The target is a NUDIX domain-containing protein from Gammaproteobacteria, and the site in question is a largely greasy face of strands edged by loops that carry arginines. It poses a mixed problem: a binder has to cover oily side chains, satisfy exposed strand backbone and live beside positive charges at the rim, all at once. The binder is a nanobody, which approaches with three loops, CDR1, CDR2 and CDR3. All structures below are predicted, and the binding outcomes are computed from them; nothing has been measured.

Target sequence: MSSAEVLASVDIVALRLNPGHGLELLLIRRAQAPFAGQWALPGVLVNGRSADHSLDDAAVRALRDKARLEPAYLEQVATVGNAVRDPRGWSLSVFYLVLV

Starting nanobody sequence: QVQLQESGGGLVQPGGSLRLSCTASESNGRILFMGWYRQISGKERELVARILTVSPLTDYSDSVKGRFTITRDNTKNTVYLQMNSLKRGDTAVYYCNALVFQFGIVPDIWGQGTQVTVSS

Co-folded model of the target and the binder:
């Protein structure tokens, strides 16, 4: 049994507090199949070869690249991993709560 | 696919209280928010209250602040809406809503709705 191919990603629960009006969650719209036209969280695969020296780096990159935002606060809040969450096979995602 | 089971609606006099509950079925997805919207007759659905499941942050519409409280059962995917000091203007169909992260997307899941009627 090989465990060599586990996709790792971060996904961002990005919140903005709108005074007097509550929390706003950032979603992005997928442009490509599958699920074109549906809402998604900003997220990236971790790129340990060059772009990301840590999970925090991947989370900041996801927010910058997918939403053009800078976080004021970052916190890892969950990790989910299993064989069925991604059609490519076994994967995990680290979820970040981000205040912007 | 996540399904939502609502309960707790009914008829109540002004100043009274009701408690709504909503339970999400088990799924492989990650529930991000659960909460309640309402539809007053002739109007569009509006937020009432919601709670972030990854952190205990809550969000209320101004019209219910101080009167309604949303809570989550940490052992189950269940949220409760305690509605106190009910007014005739709170009469509406109340819908449970969940945002679920699954397969890289966030589908919007709705319950069937429960009627709350505030009348003397």
């Amino acid at each position: 049994m090989s465990s060599a191919e586990v996709l790792a990603s971060v996904d961002i629960v990005a919140l903005r507090l709108n005074p007097g009006h509550g929390l706003e969650l950032l979603l992005i719209r997928r442009a490509q199949a599958p699920f074109a036209g549906q809402w998604a969280l900003p997220g990236v695969l971790v790129n340990g070869r060059s772009a990301d020296h840590s999970l925090d780096d991947a989370a900041v990159r996801a927010l910058r690249d997918k939403a053009r935002l800078e976080p004021a606060y970052l916190e890892q809040v969950a990790t989910v991993g299993n064989a069925v969450r991604d059609p490519r096979g076994w994967s995990l995602s680290v979820f970040y709560l981000v205040l912007v | 696919q996540v399904q939502l089971q609502e309960s707790g609606g009914g008829l109540v006099q002004p100043g009274g209280s009701l408690r709504l509950s909503c339970t999400a079925s088990e799924s492989n997805g990650r529930i991000l928010f659960m909460g309640w919207y309402r539809q007053i007759s002739g109007k569009e659905r509006e937020l009432v209250a919601r709670i972030l499941t990854v952190s205990p942050l809550t969000d209320y519409s101004d019209s219910v602040k101080g009167r309604f409280t949303i809570t989550r059962d940490n052992t189950k995917n269940t949220v409760y809406l305690q509605m106190n000091s009910l007014k005739r203007g709170d009469t509406a169909v109340y819908y449970c809503n969940a945002l679920v992260f699954q397969f890289g997307i966030v589908p919007d899941i709705w319950g069937q709705g429960t009627q709350v009627t505030v009348s003397s």

Residues are numbered sequentially along each chain, so the nanobody numbers do not follow an antibody scheme.

In the starting model, CDR1 lies over the strands: binder Arg30 rests against target Phe95, Leu32 against Leu41, and Phe33 against Leu15 and Leu25. In CDR2, the side chains of binder Arg50 and Asp59 both hydrogen-bond to the backbone of target Leu23. CDR3 supplies Phe101, Phe103, Ile105 and Val106, whose contacts include target Asp11, Leu27, Phe35, Leu41 and Arg85. The starting nanobody is the first running best, and each design below is compared with the running best of its moment.

## Design 1: F103G

F103G binding outlook: likely negative, by a plain margin in the prediction. The running best stays as it was. Binder residue 103 sits in CDR3, where Phe103 lies against target Phe35 and Arg85. Gly103 loses both side-chain contacts and is left with a backbone-to-backbone hydrogen bond to Arg85. The likely reason is that glycine has no side chain to cover Phe35, and the backbone bond does not make up for it.

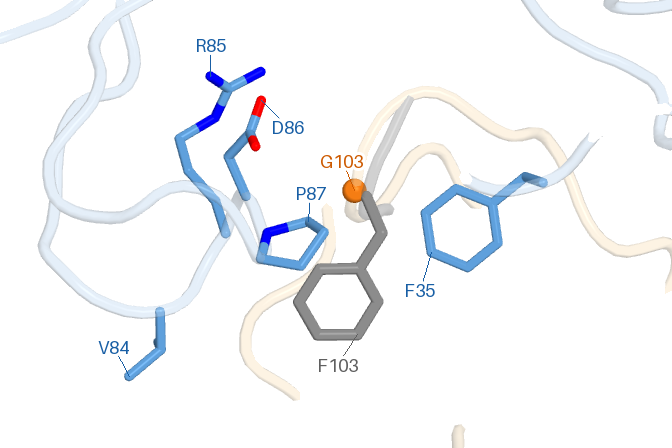
Close-up of F103G, with the old side chain in gray, the new residue in orange and target residues Phe35, Val84, Arg85, Asp86 and Pro87 in blue. These views use one predicted model apiece and draw its polar contacts as dashes; only those that persist from model to model count as bonds in the text.

## Design 2: F103Q

For F103Q, binding to the target is predicted to hold steady, and the swap is not carried forward. At the same CDR3 position, Gln103 keeps contact with target Phe35, gives up the side-chain contact with Arg85, and forms the backbone-to-backbone hydrogen bond to Arg85. Set beside F103G, this suggests that the position needs a side chain long enough to reach Phe35 but not necessarily an aromatic one.

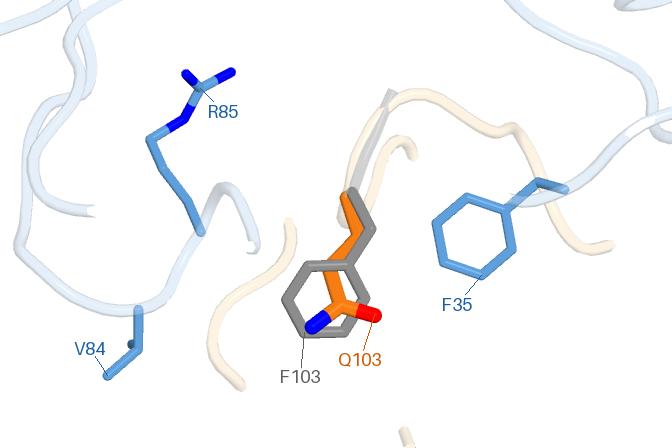
Close-up of F103Q beside target residues Phe35, Val84 and Arg85.

## Design 3: V106F

Predicted binding affinity following V106F turns out much lower, and the running best is unchanged. Binder Val106, late in CDR3, nestles among target Leu27, Ala40 and Leu41, while its backbone pairs with that of Trp39. With Phe106 the model no longer settles on a reliable placement, so no new contacts can be read. Phenylalanine is just as greasy but much larger, so the probable problem is size: a space that suits valine may not admit a ring.

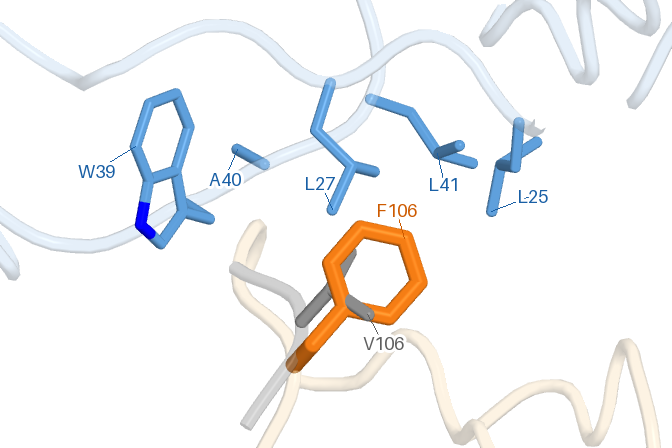
Close-up of V106F beside target residues Leu25, Leu27, Trp39, Ala40 and Leu41.

## Design 4: R30L

R30L binding outlook: likely positive, with a large predicted gain. The swap is carried forward and this design becomes the running best. In CDR1, binder Arg30 touches only target Phe95. Leu30 reaches Ala78 and Val80 as well as Phe95. Nearby, the backbone of binder Asn28 gains a hydrogen bond to target Asn82, and binder Phe33 gains contact with Leu23. A plausible reading is that this oily patch of strand favors an uncharged, greasy side chain over arginine, whose charge prefers water.

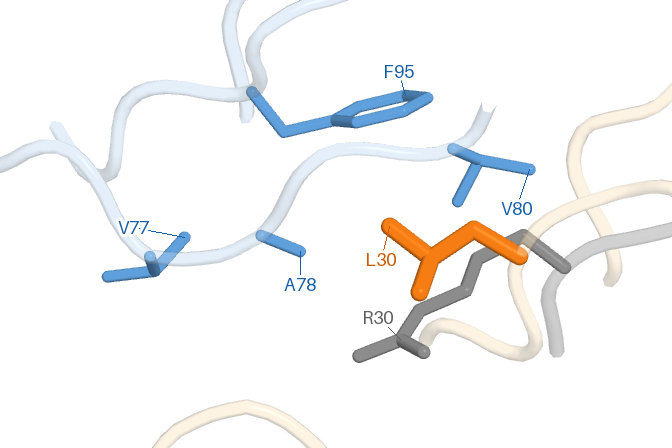
Close-up of R30L beside target residues Val77, Ala78, Val80 and Phe95.

## Design 5: L32I/Q102E

For L32I/Q102E, binding to the target is predicted to be higher, by a plain margin. Both swaps are carried forward in a new running best. In CDR1, binder Leu32 sits against target Leu41, and Ile32 covers Leu25 too. In CDR3, residue 102 lies only at the fringe of target Arg85, as glutamine or as glutamate. There are losses elsewhere: binder Leu30 lets go of Ala78 and Val80, and Phe33 of Leu25. Acidic Glu102 near a positive arginine is sensible chemistry, and so is isoleucine on leucines, but the two swaps arrive together and the gain cannot be assigned to either.

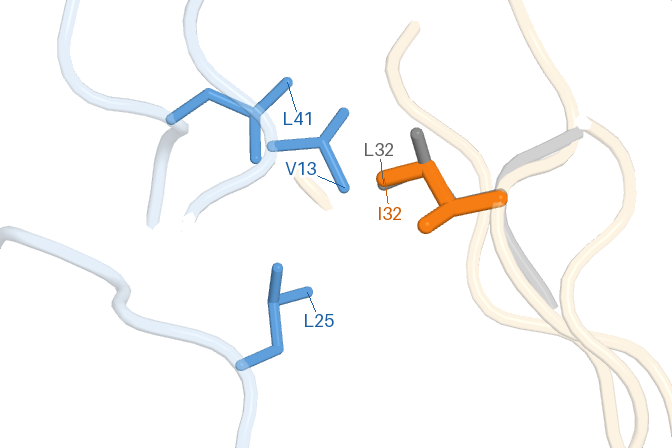
Close-up of the L32I swap beside target residues Val13, Leu25 and Leu41.

## Design 6: T58D

Predicted binding affinity following T58D turns out essentially unchanged, so the swap is dropped. Binder Thr58, in CDR2, has only a marginal contact with target Leu23, and Asp58 has no lasting contact at all. With so little at stake on either side of the swap, a flat result is what one would expect.

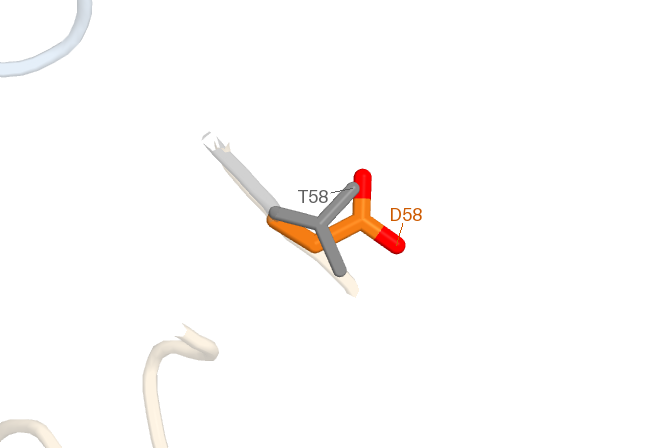
Close-up of T58D, where no target residue lies close enough to be drawn.

## Design 7: R50W/G104R

R50W/G104R binding outlook: likely negative, again by a plain margin. Neither swap is kept. In CDR2, the side chain of binder Arg50 hydrogen-bonds to the backbone of target Leu23; Trp50 rests against Leu23 without that bond. In CDR3, Gly104 only grazes the target, whereas Arg104 lies along Asp86, Pro87 and Arg88 and makes a backbone hydrogen bond to target Arg30. Binder Ile32, Phe33 and Phe103 also lose contacts with Leu25, Leu15 and Phe35 respectively, although Ile32 picks up Val13. Repulsion between Arg104 and the positive Arg30 and Arg88 of the target may contribute, but the pair of swaps does not show which one costs more.

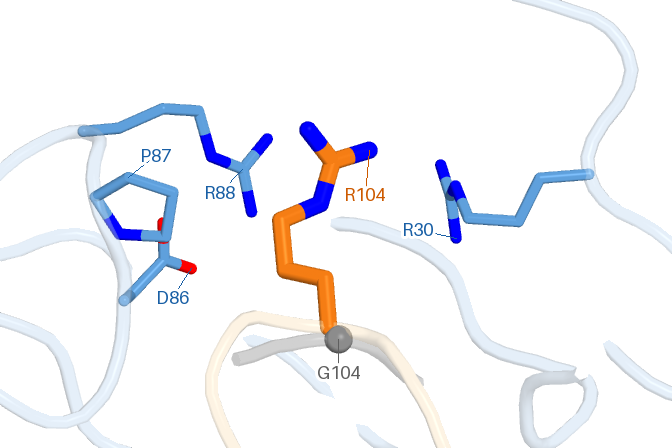
Close-up of the G104R swap beside target residues Arg30, Asp86, Pro87 and Arg88.

## Design 8: G104N

For G104N, binding to the target is predicted to stay level, and the running best keeps Gly104. Asn104 makes a backbone hydrogen bond to target Arg30 and another hydrogen bond to Asp86. Asparagine is polar but uncharged, so it probably suits this charged rim without repelling the arginines. The added bonds still bring no predicted gain.

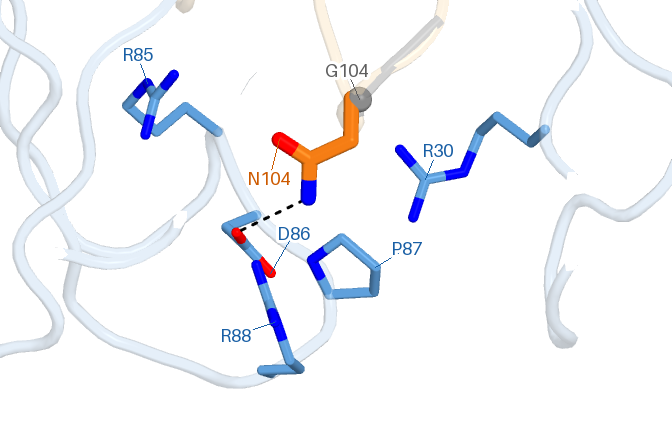
Close-up of G104N beside target residues Arg30, Arg85, Asp86, Pro87 and Arg88.

## Design 9: L30F

Predicted binding affinity following L30F turns out about the same, and Leu30 remains in the running best. Where Leu30 now meets only target Phe95, Phe30 spans Ala78, Val80 and Phe95. Binder Ile32 also gains Val13, and Leu52 gains Leu97. The wider contact brings no predicted gain in binding. It seems that this CDR1 position accepts either greasy side chain, whether aromatic or not.

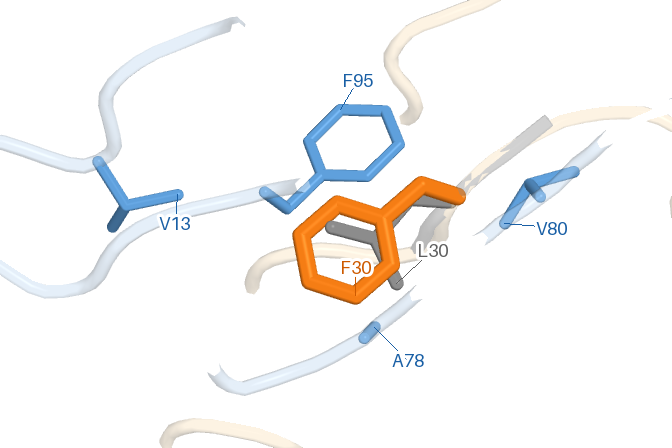
Close-up of L30F beside target residues Val13, Ala78, Val80 and Phe95.

## Design 10: P107Q

P107Q binding outlook: likely positive, a plain predicted improvement. The swap is carried forward into a new running best. Residue 107 lies near the end of CDR3 and has no lasting target contact as proline or as glutamine. The one change seen is that binder Phe101, in the same loop, gains contact with target Ala40. Exchanging rigid proline for glutamine could let the loop settle differently, but the contacts do not really explain the gain.

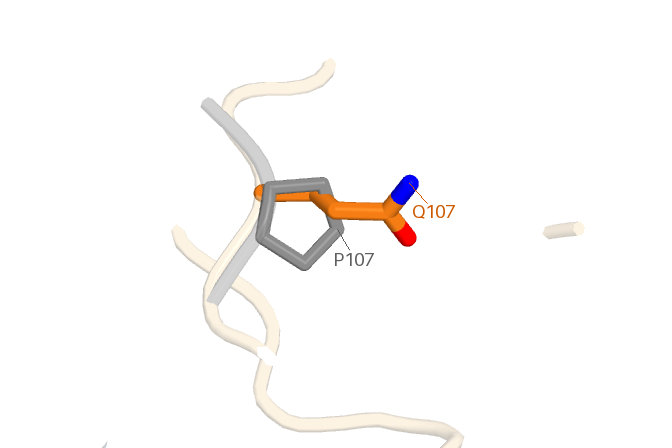
Close-up of P107Q, where no target residue lies close enough to be drawn.

## Design 11: L30P

For L30P, binding to the target is predicted to be plainly lower, and the running best stands. Pro30 itself meets target Val80 and Phe95, so local greasy contact is not what goes missing. The losses are next door: binder Ile32 leaves Leu25 and Leu41, and Leu52 leaves Leu15. There are gains too, with Ile32 on Val13, Phe33 on Leu25 and Val106 on Trp39. Proline restricts the backbone, which may disturb how CDR1 presents its neighbors.

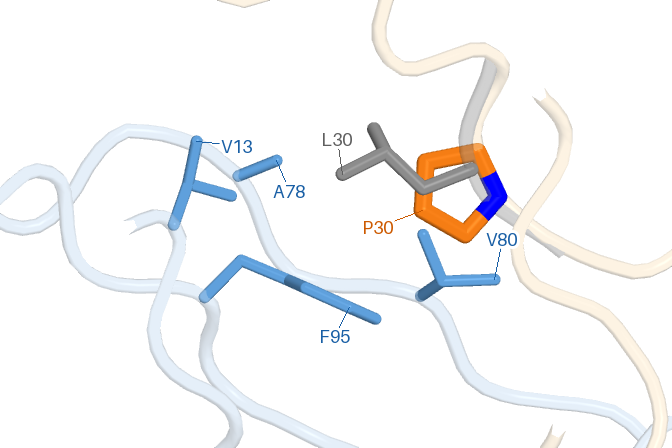
Close-up of L30P beside target residues Val13, Ala78, Val80 and Phe95.

## Design 12: N28T

Predicted binding affinity following N28T turns out unchanged, and Asn28 is retained. At this CDR1 position both residues rest against target Val84, and both hydrogen-bond to Asn82 through the backbone. Because that bond does not come from the side chain, a swap between two small polar residues would be expected to matter little.

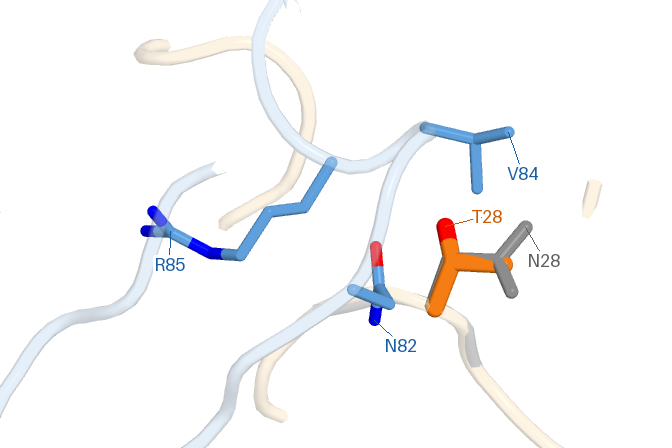
Close-up of N28T beside target residues Asn82, Val84 and Arg85.

## Design 13: S55L

S55L binding outlook: likely neutral, and the running best keeps Ser55. This CDR2 serine only skims target Leu97, while Leu55 makes proper greasy contact with it. The extra contact earns no predicted gain, perhaps because it adds little to a face that is already well covered.

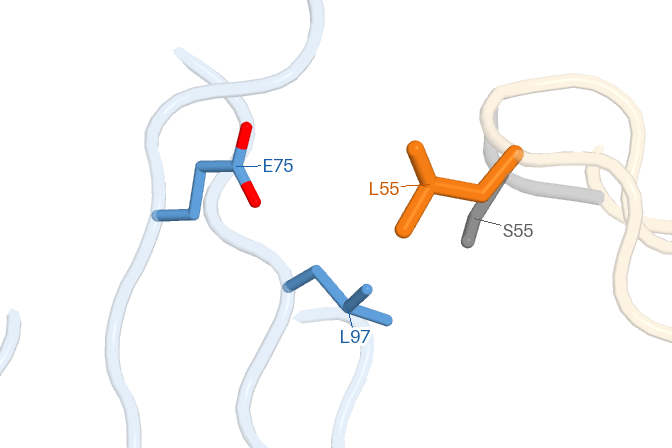
Close-up of S55L beside target residues Glu75 and Leu97.

## Design 14: I32R/D59T

For I32R/D59T, binding to the target is predicted to be far lower, and neither swap is kept. Binder Ile32 covers target Leu25 and Leu41 from CDR1. In CDR2, Asp59 lies against Gly22 and Leu23 and hydrogen-bonds to the backbone of Leu23 through its side chain. With both residues replaced, the model offers no placement that can be trusted. Arginine's charge is a poor match for the leucines around position 32, and threonine lacks aspartate's acidic group, but the separate costs remain unknown.

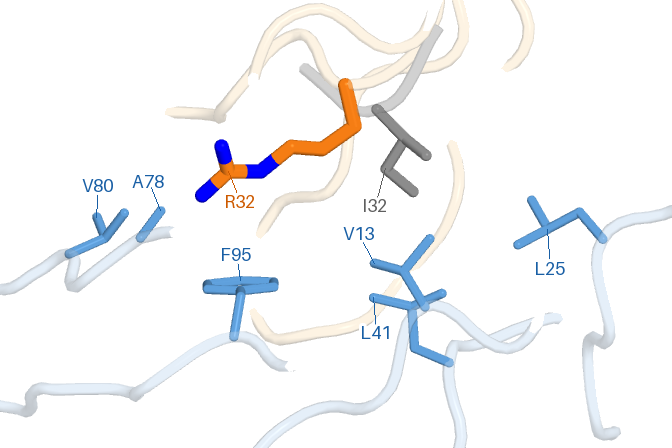
Close-up of the I32R swap beside target residues Leu25, Leu41, Val80 and Phe95.

## Design 15: S55G

Predicted binding affinity following S55G turns out level with the running best, which keeps Ser55. Gly55 gives up the faint contact with target Leu97, while binder Leu57 gains contact with Leu23. Taken with S55L, this suggests that the side chain at position 55 has little influence, whether it is absent, small or greasy.

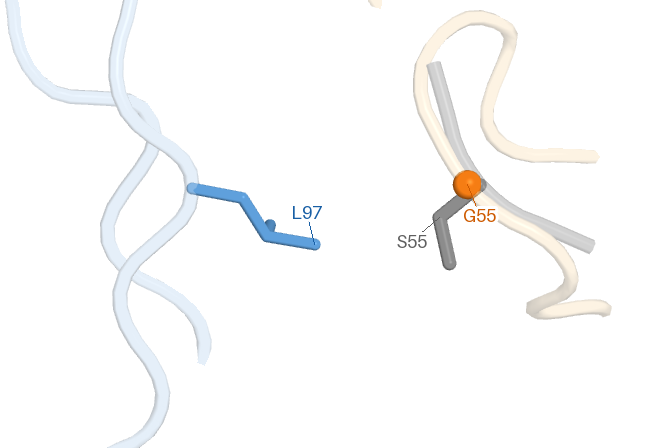
Close-up of S55G beside target residue Leu97.

## Design 16: L99K

L99K binding outlook: likely neutral, so Leu99 stays. At this CDR3 position, leucine and lysine alike come only marginally near target Leu25, and binder Phe103 gains contact with Pro87. A residue so lightly engaged can probably take a charge because it is not buried against the target.

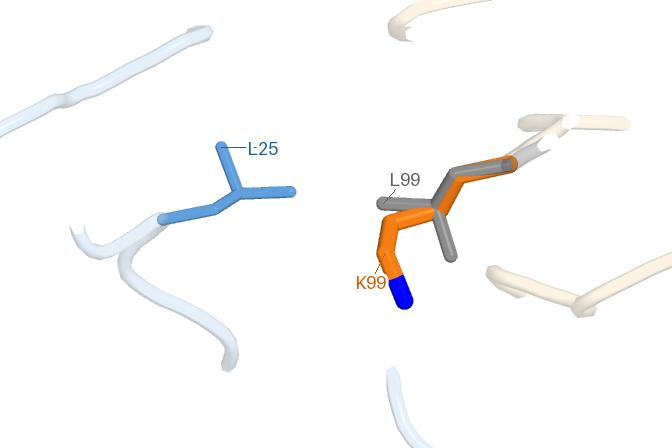
Close-up of L99K beside target residue Leu25.

## The best design

The overall best is the P107Q design, which carries R30L, L32I, Q102E and P107Q together. Its predicted binding is far better than that of the starting nanobody, and its modelled interface is confident.

Final nanobody sequence: QVQLQESGGGLVQPGGSLRLSCTASESNGLIIFMGWYRQISGKERELVARILTVSPLTDYSDSVKGRFTITRDNTKNTVYLQMNSLKRGDTAVYYCNALVFEFGIVQDIWGQGTQVTVSS

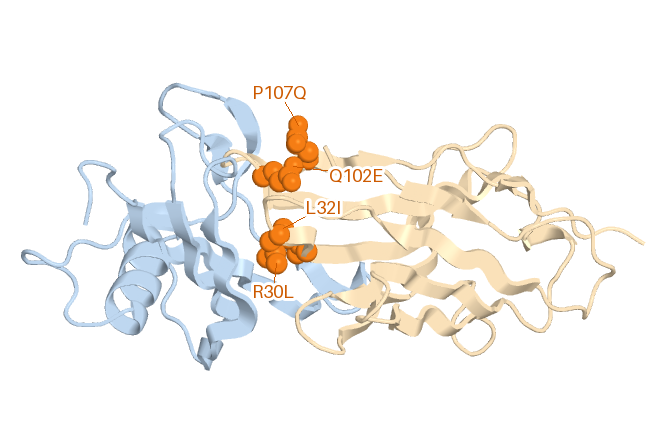
The whole final complex, with the target in pale blue, the nanobody in pale orange, and the side chains that differ from the start as orange spheres.

## What this target wants from a binder

The predictions favor a greasy CDR1 over the strands. Position 30 does best with leucine or phenylalanine against Phe95; arginine and proline are both predicted to fare worse. Position 32 sits among Leu25 and Leu41 and appears to want leucine or isoleucine. Arginine there is a risk, though it was tried only alongside D59T.

In CDR2, Arg50 and Asp59 are worth keeping for their side-chain hydrogen bonds to the backbone of Leu23. Both were replaced only in paired swaps, so their individual importance is unproven.

In CDR3, position 103 needs a side chain that reaches Phe35, either phenylalanine or glutamine, and not glycine. Position 106 favors compact valine over bulky phenylalanine. Position 104 accepts glycine or asparagine, while arginine beside the target's own arginines is suspect. Glutamine is favored over proline at 107 for reasons the contacts leave open, and the value of Glu102 is not separated from that of Ile32.

Positions 28, 55, 58 and 99 tolerate the swaps tried, so they offer room for change but little predicted gain. Phe33, Leu52, Val54, Phe101 and Ile105 also line the modelled interface, but none was varied, so their contacts alone argue for leaving them in place.